# Fitting a minibinder to a Pedobacter DinB family protein

How can a small protein cover a helical surface that mixes tyrosines and histidines with charged lysines and arginines? Rings offer room for nonpolar packing, but any polar group buried along the way needs a partner. This is the problem a DinB family protein from Pedobacter poses for a 73-residue minibinder.

Target: MNTEFYTQLYKRDLIKVTEELKKYPDDQSLWEVLPGTTNSGGHLLQHLIGNLKAFVGNPFGHINYERNRDAEFNERLFTQDELIVEFDQLHEVIADAISSLTDQALNDSYPAEIKLVNEQQTVEYVLIHLLAHLSYHTGQINYHRRYFMTLKGSV

Starting binder: QSILELLLLALAPGYAARAAANADDDGDGEPFELKDDDGDDDGFPPVVFKSEKQFFKFMRMLDKYEEYFDEFI

Predicted complex (target, then binder):
């Protein structure tokens, strides 16, 4: 398995979610929680930063990121413009981290604690899981953004 | 199998939106069309929901998929 393949997939999906962030019609819409749902697009974007820094950046990029998961969902840590800067930095962190892995390292046991399953997982499995997680949240963010674009009429 | 399930969950937002728009035969409220970014192929289809309430129901259903990721980290 080629780590360059994972580097390219993460780059593609981070570009997609960054484009969604840029398309929000205003900062307030970013933080609105739709009826009966749990999270706004802004909170999901903060969650993606923390998730990928903690589980890709730390173990493979050695960035020593101190995660506050509760703040990701309960605080407005960044404006829309600040989030764009954070995602630009995240692109580089994730690309550097994944590209540092050898193809053999993908078969190793994942080197950190992660609350996914009760069993030890390979590096490759965790990378696939986190990629699927990124894509899932990107879809949530897309429809959240489209709702507010529809309300504002500014397309 | 677990990898297959993850792949299905990654694709779920677009497929769930199409299924929700197509499966509801009861006309309730005014149609609610999500705006599309003209010429922008983001992989998420334009969808007309039968109402804003149906769109919120879709969003609530989509929100539940996080439980299958075990994303309490």
């Amino acid at each position: 398995m080629n780590t360059e393949f994972y580097t390219q997939l993460y780059k593609r999906d981070l570009i997609k979610v960054t484009e969604e962030l840029k398309k929000y019609p205003d900062d307030q819409s970013l933080w609105e929680v739709l009826p009966g749902t749990t999270n706004s697009g802004g909170h999901l974007l903060q969650h993606l930063i923390g998730n990928l820094k903690a589980f890709v950046g730390n173990p493979f990029g050695h960035i020593n990121y101190e995660r506050n998961r509760d703040a990701e969902f309960n605080e407005r840590l960044f404006t829309q413009d600040e989030l764009i800067v954070e995602f630009d930095q995240l692109h580089e962190v994730i690309a550097d981290a994944i590209s540092s892995l050898t193809d053999q390292a993908l078969n190793d046991s994942y080197p950190a604690e992660i609350k996914l399953v009760n069993e030890q997982q390979t590096v490759e499995y965790v990378l696939i899981h986190l990629l699927a997680h990124l894509s899932y949240h990107t879809g949530q963010i897309n429809y959240h953004r489209r709702y507010f674009m529809t309300l504002k009429g500014s397309v | 199998q677990s990898i297959l399930e993850l792949l299905l969950l990654a694709l779920a937002p677009g497929y769930a939106a199409r299924a929700a728009a197509n499966a509801d035969d009861d006309g309730d409220g005014e149609p609610f069309e999500l705006k599309d970014d003209d010429g922008d192929d983001d992989g998420f289809p334009p969808v007309v929901f039968k109402s804003e309430k149906q769109f919120f129901k879709f969003m609530r259903m989509l929100d539940k998929y996080e439980e299958y990721f075990d994303e309490f980290i």

All structures and binding effects here are computed, not measured. Each mutant is made from, and compared with, the incumbent, the best design so far. Residues belong to the binder unless marked as the target's.

## The helix faces and the strand

Problem: Do A to E at position 10, G to K at position 14 and L to P at position 34 compromise recognition of the target?

Solution: No, predicted recognition is about the same, and the incumbent stays. In the first helix, E10 trades packing on target A132 for a salt bridge to target R12, while K14 remains peripheral. In the strand, P34 keeps leucine's contacts with target Y143 and R146.

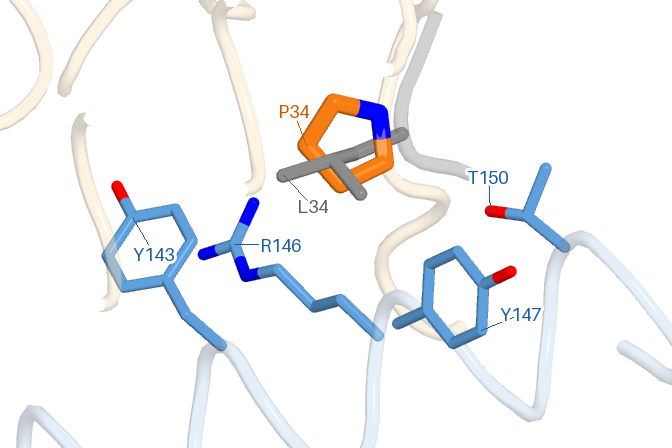
L to P at position 34 near target Y143 and R146, with the old side chain gray, the new one orange and target residues blue. In every panel, a dashed line is a polar contact in that particular model; the text goes by what most predictions agree on, which may be fewer bonds.

Problem: Would F to W at position 55, D to Q at position 70 and F to H at position 72 be expected to raise or lower binding?

Solution: Lower it, most likely. In the second helix, W55 keeps target Y143 and Y147 but loses target L34, perhaps because the larger ring fits poorly. Q70 gains contacts with target L116 and V117, and H72 stays marginal.

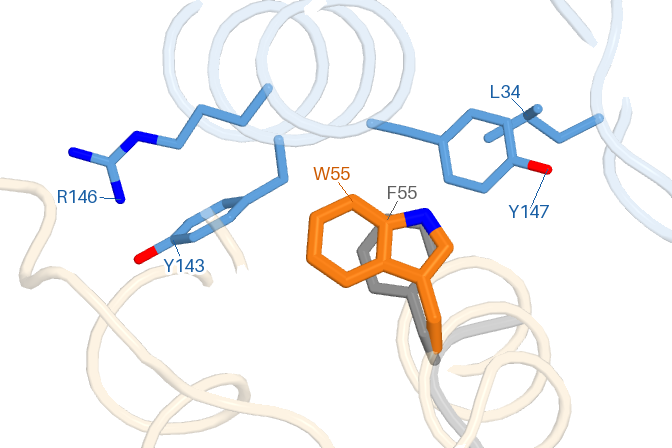
F to W at position 55, with target L34, Y143 and Y147.

Problem: Can you tell me if K to F at position 35, E to W at position 52 and R to L at position 60 compromise binding?

Solution: Yes, predicted binding is compromised. The original residues hydrogen-bond to target T150, Y147 and P35, respectively. The mutant cannot be placed reliably, so the loss of polar partners is only a possible explanation.

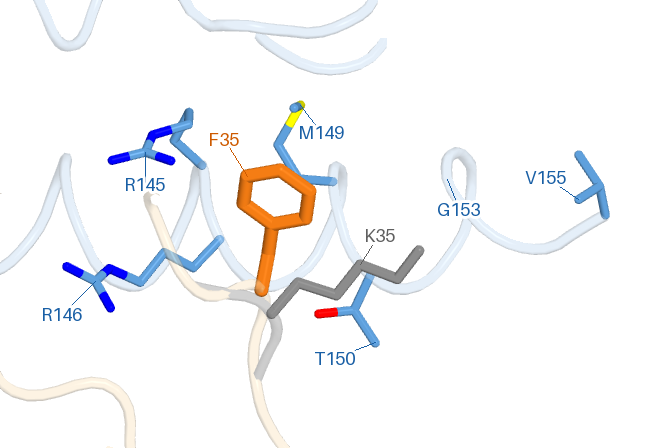
K to F at position 35, with target R146 and T150.

Problem: How do D to I at position 63, E to T at position 66 and F to V at position 69 rate: helpful, harmful or neutral?

Solution: Very harmful, by prediction. In the incumbent, D63 hydrogen-bonds to target T38 and Q140, while E66 and F69 lie against target Y136. No dependable pose emerges for the mutant, but all three replacements are beta-branched and may destabilize the second helix.

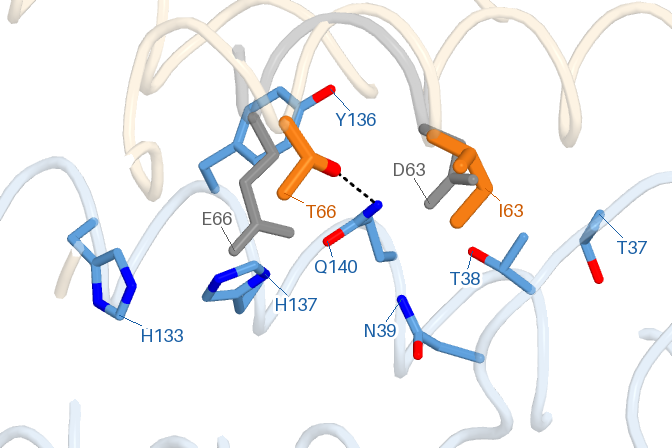
D to I at position 63 and E to T at position 66, with target T38, Y136 and Q140.

Problem: Is this binder improved by A to Q at position 10, P to F at position 13 and D to E at position 63?

Solution: It appears not; predicted binding hardly changes. Q10 loses target A132, F13 adds packing against target Y143, and the longer E63 reaches target N39 while releasing target Q140. Gains and losses may cancel.

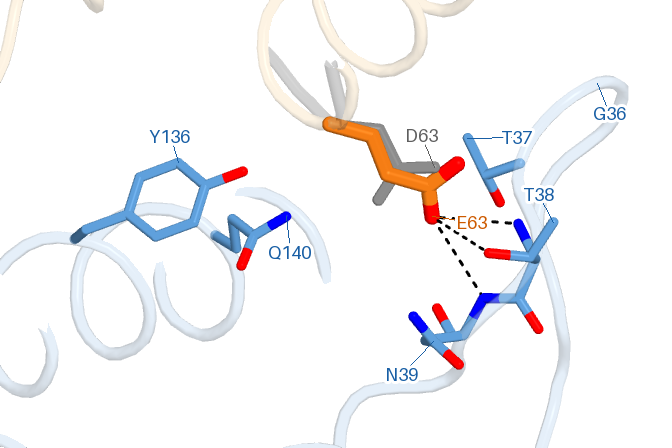
D to E at position 63, with target T38, N39 and Q140.

## The acidic loop and the helices around it

Problem: Do L to I at position 34, D to L at position 40 and E to R at position 71 compromise recognition?

Solution: No, modelled recognition is essentially unaffected, and the starting design remains the incumbent. I34 packs as leucine does, and R71 only grazes the target. L40 gives up a salt bridge to target K23, suggesting that this ion pair is dispensable.

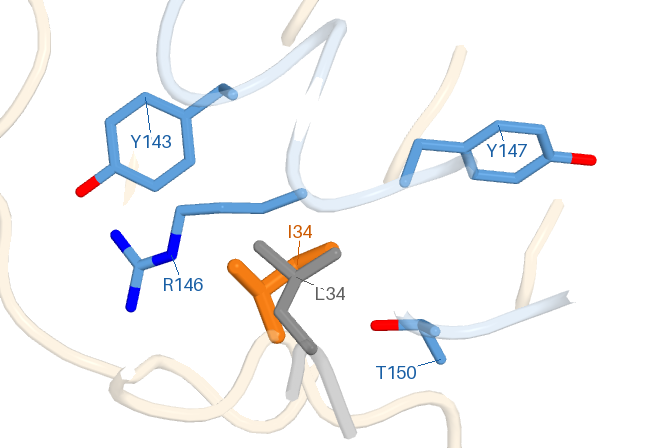
L to I at position 34, with target Y143 and R146.

Problem: Would G to K at position 14, K to P at position 35 and E to K at position 67 be expected to raise or lower binding?

Solution: Raise it, most likely, and this mutant becomes the incumbent. The backbone hydrogen bond at position 35 moves from target T150 to target R146, which also gains one from binder L34. Proline may stiffen the loop usefully. Neither new lysine makes steady contact, though either could contribute.

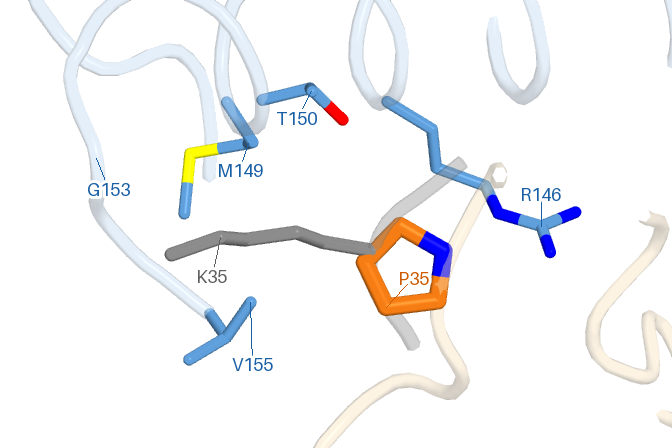
K to P at position 35, with target R146 and T150.

Problem: Can you tell me if A to V at position 10, P to D at position 35 and F to Y at position 58 compromise binding?

Solution: Yes, predicted binding is severely compromised. V10 loses target A132 and the backbone hydrogen bond to target S135, and nearby L6 and P13 shed contacts, suggesting a displaced first helix. D35 still bonds to target R146 but lacks proline's rigidity; Y58 keeps target Y143.

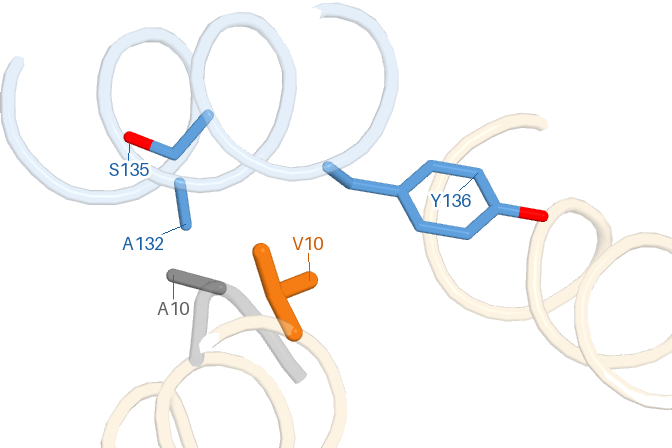
A to V at position 10, with target A132, S135 and Y136.

Problem: How do F to L at position 44, E to D at position 52 and R to D at position 60 rate: helpful, harmful or neutral?

Solution: Harmful, by prediction. L44 loses the ring's packing against target G139, N142 and Y143. D52 drops the hydrogen bond to target Y147, and D60 the one to the backbone of target P35. The shorter side chains seem to lack the reach.

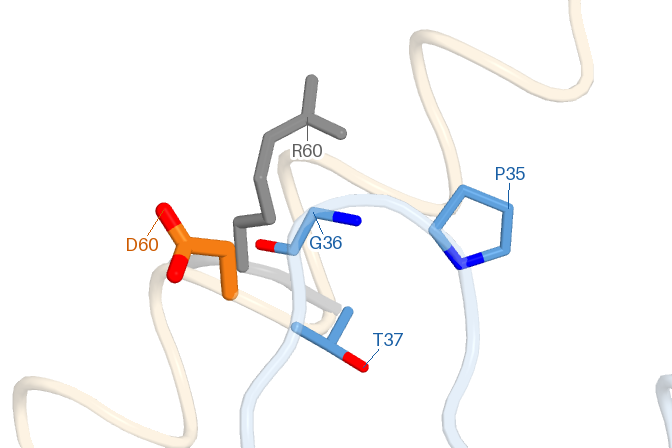
R to D at position 60, with target P35, G36 and T37.

Problem: Is this binder improved by D to R at position 37, F to G at position 69 and I to V at position 73?

Solution: It appears not; predicted binding worsens. Reversing the charge at position 37 removes salt bridges to target K23 and R145. G69 has no ring to cover target A132, H133 and Y136, and V73 only brushes the patch that isoleucine fills. Any of these losses could matter.

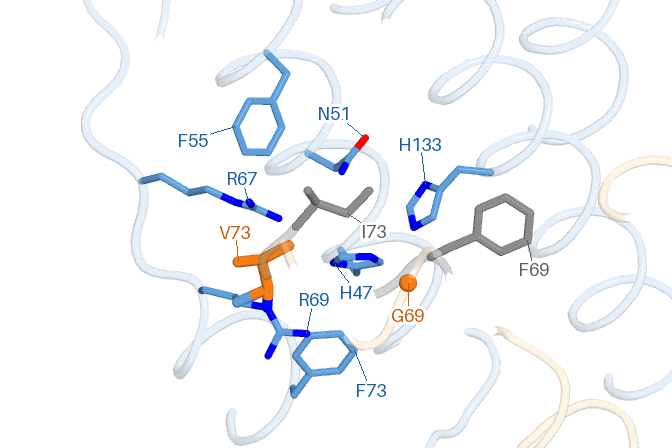
I to V at position 73 and F to G at position 69, with target F55, R69 and H133.

## The chain ends and the target's central tyrosine

Problem: Do Q to M at position 1, Y to L at position 65 and E to G at position 66 compromise recognition?

Solution: No, predicted recognition improves, making this the incumbent. M1 keeps its backbone hydrogen bonds and adds nonpolar contact with target V117. L65 settles against target Y136, which Y65 only skims, and G66 swaps packing on that tyrosine for a backbone hydrogen bond. Smaller residues may let the helix sit closer.

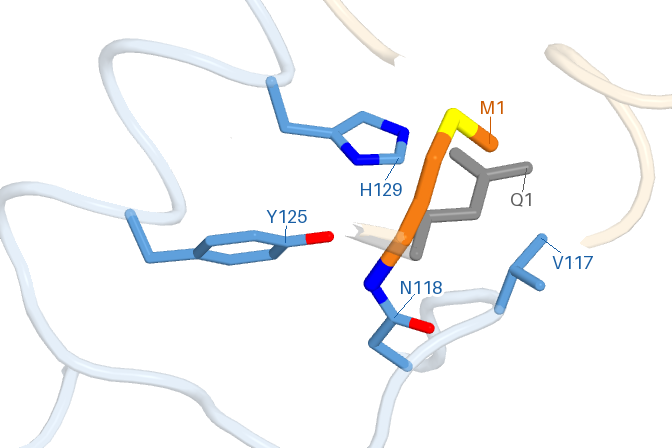
Q to M at position 1, with target V117, N118 and Y125.

Problem: Would L to N at position 6, L to W at position 9 and K to G at position 14 be expected to raise or lower binding?

Solution: Lower it, most likely. N6 hydrogen-bonds to target Y125 and H129, but burying an amide may cost more than it returns. W9 gains target Y136 as L65 loses it. G14 stays peripheral but could loosen the helix.

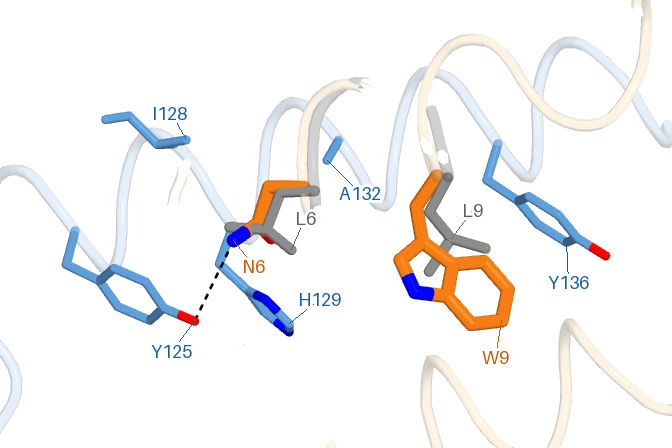
L to N at position 6 and L to W at position 9, with target Y125, H129 and Y136.

Problem: Can you tell me if M to Q at position 1, A to L at position 10 and K to P at position 67 compromise binding?

Solution: Yes, computed binding is compromised. Q1 makes no lasting contact, and L10 keeps target A132 but loses the backbone bond to target S135. P67 gives up packing against target T38 and may distort the second helix.

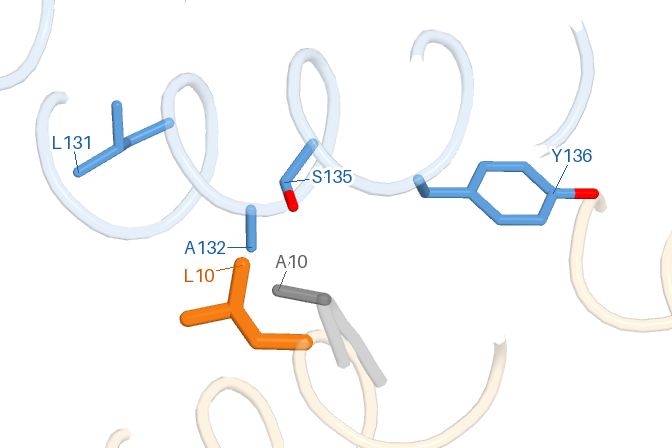
A to L at position 10, with target A132 and S135.

Problem: How do D to Q at position 42, G to V at position 66 and F to Q at position 72 rate: helpful, harmful or neutral?

Solution: Harmful, in the model. V66 packs against target Y136 in place of glycine's backbone bond, and L62 loses its bond to target Q140. A branched side chain may fit badly here, consistent with the earlier threonine mutant. Contacts at positions 42 and 72 are unchanged.

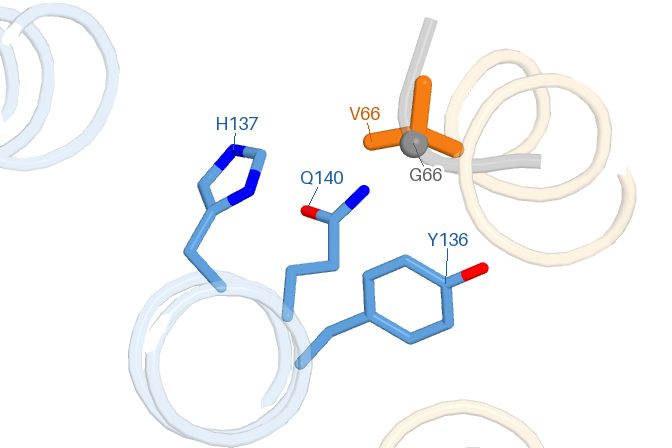
G to V at position 66, with target Y136 and Q140.

## The strand, the loop and the flanking helices

Problem: Is this binder improved by F to L at position 32, E to Y at position 33 and D to S at position 37?

Solution: It appears so in the prediction, and this mutant becomes the incumbent. S37 replaces a salt bridge to target R145 with a hydrogen bond, plausibly relieving repulsion from target E20. L32 keeps target Y147 but loses target T150, and Y33 stays marginal. Their separate contributions are unknown.

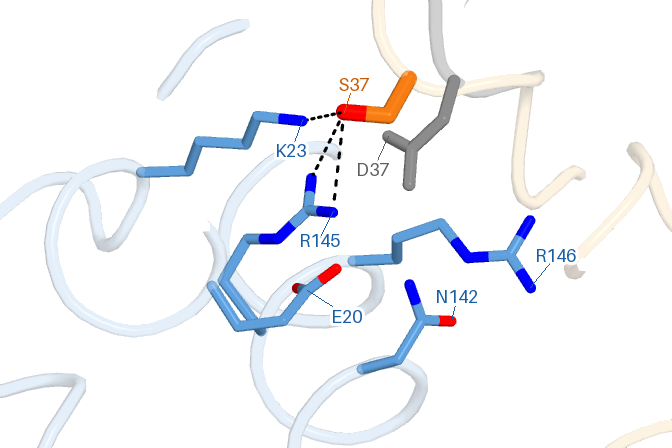
D to S at position 37, with target E20 and R145.

Problem: Do F to I at position 55, R to L at position 60 and L to A at position 65 compromise recognition?

Solution: Yes, predicted recognition is badly compromised. I55 loses target L34 and Y143, L60 loses the hydrogen bond to target P35, and A65 scarcely reaches target Y136. Loosening several points along one helix probably explains the large drop.

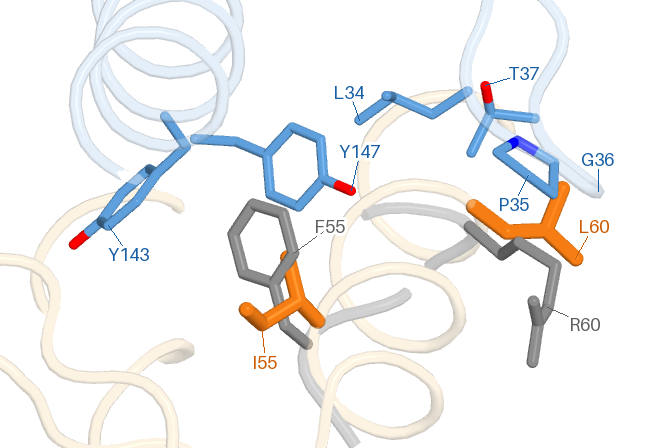
R to L at position 60 and F to I at position 55, with target L34, P35 and Y143.

Problem: Would L to I at position 6, L to A at position 11 and A to E at position 23 be expected to raise or lower binding?

Solution: Neither; predicted binding is about the same, so the incumbent stays. I6 loses target I128 and A132 but retains target Y125 and H129, which may suffice. Positions 11 and 23 make no steady contact before or after.

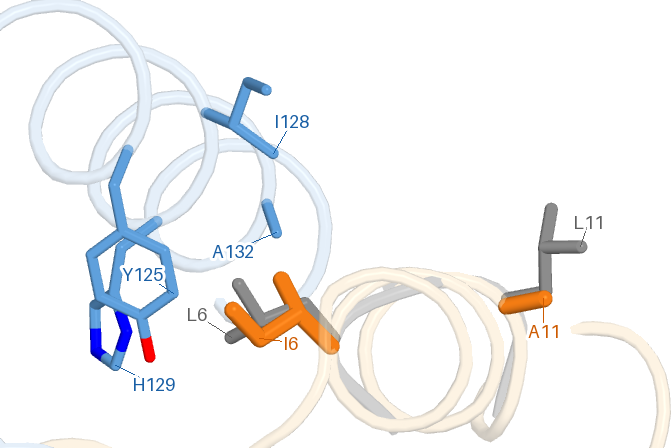
L to I at position 6 and L to A at position 11, with target Y125 and H129.

Problem: Can you tell me if L to I at position 6, L to A at position 11 and N to E at position 22 compromise binding?

Solution: No, modelled binding is intact, though no better. I6 keeps target Y125, I128 and H129, losing only target A132, and positions 11 and 22 remain off the interface. Isoleucine again seems an adequate nonpolar substitute.

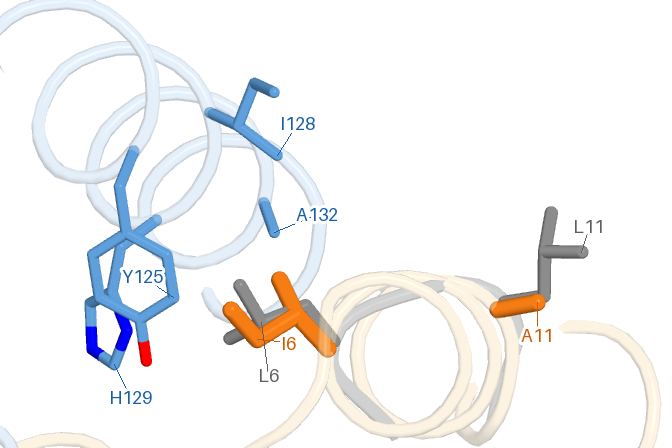
L to I at position 6 and L to A at position 11, with target I128 and A132.

## The whole interface

The best design carries M1, K14, L32, Y33, P35, S37, L65, G66 and K67, and is predicted to bind far better than the start, with a confidently modelled interface.

Final binder: MSILELLLLALAPKYAARAAANADDDGDGEPLYLPDSDGDDDGFPPVVFKSEKQFFKFMRMLDKLGKYFDEFI

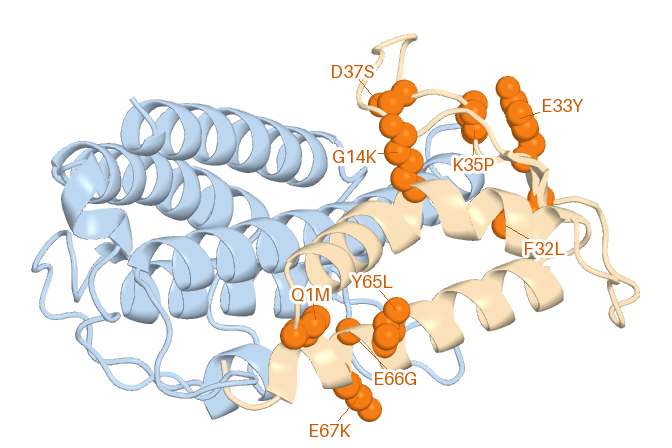
The final complex, with the target pale blue, the binder pale orange and side chains that differ from the start as orange spheres.

Because substitutions come in groups, preferences at single positions are inferences. The predictions favor nonpolar cover over the target's tyrosines and histidines: leucine or isoleucine at position 6, phenylalanine at 44, 55 and 69, leucine at 65 and isoleucine at 73. Where the helices approach closely, they favor alanine at 10 and glycine at 66, although glutamate and glutamine appear tolerated at 10.

For polar contacts, they favor proline at 35 with its backbone bonded to target R146, neutral serine at 37, the long side chains of E52 and R60, and an acid at 63. They argue against shortening the aromatic and long polar anchors, enlarging position 55 to tryptophan, placing valine or leucine at 10, branching position 66, or putting proline at 67 in the second helix.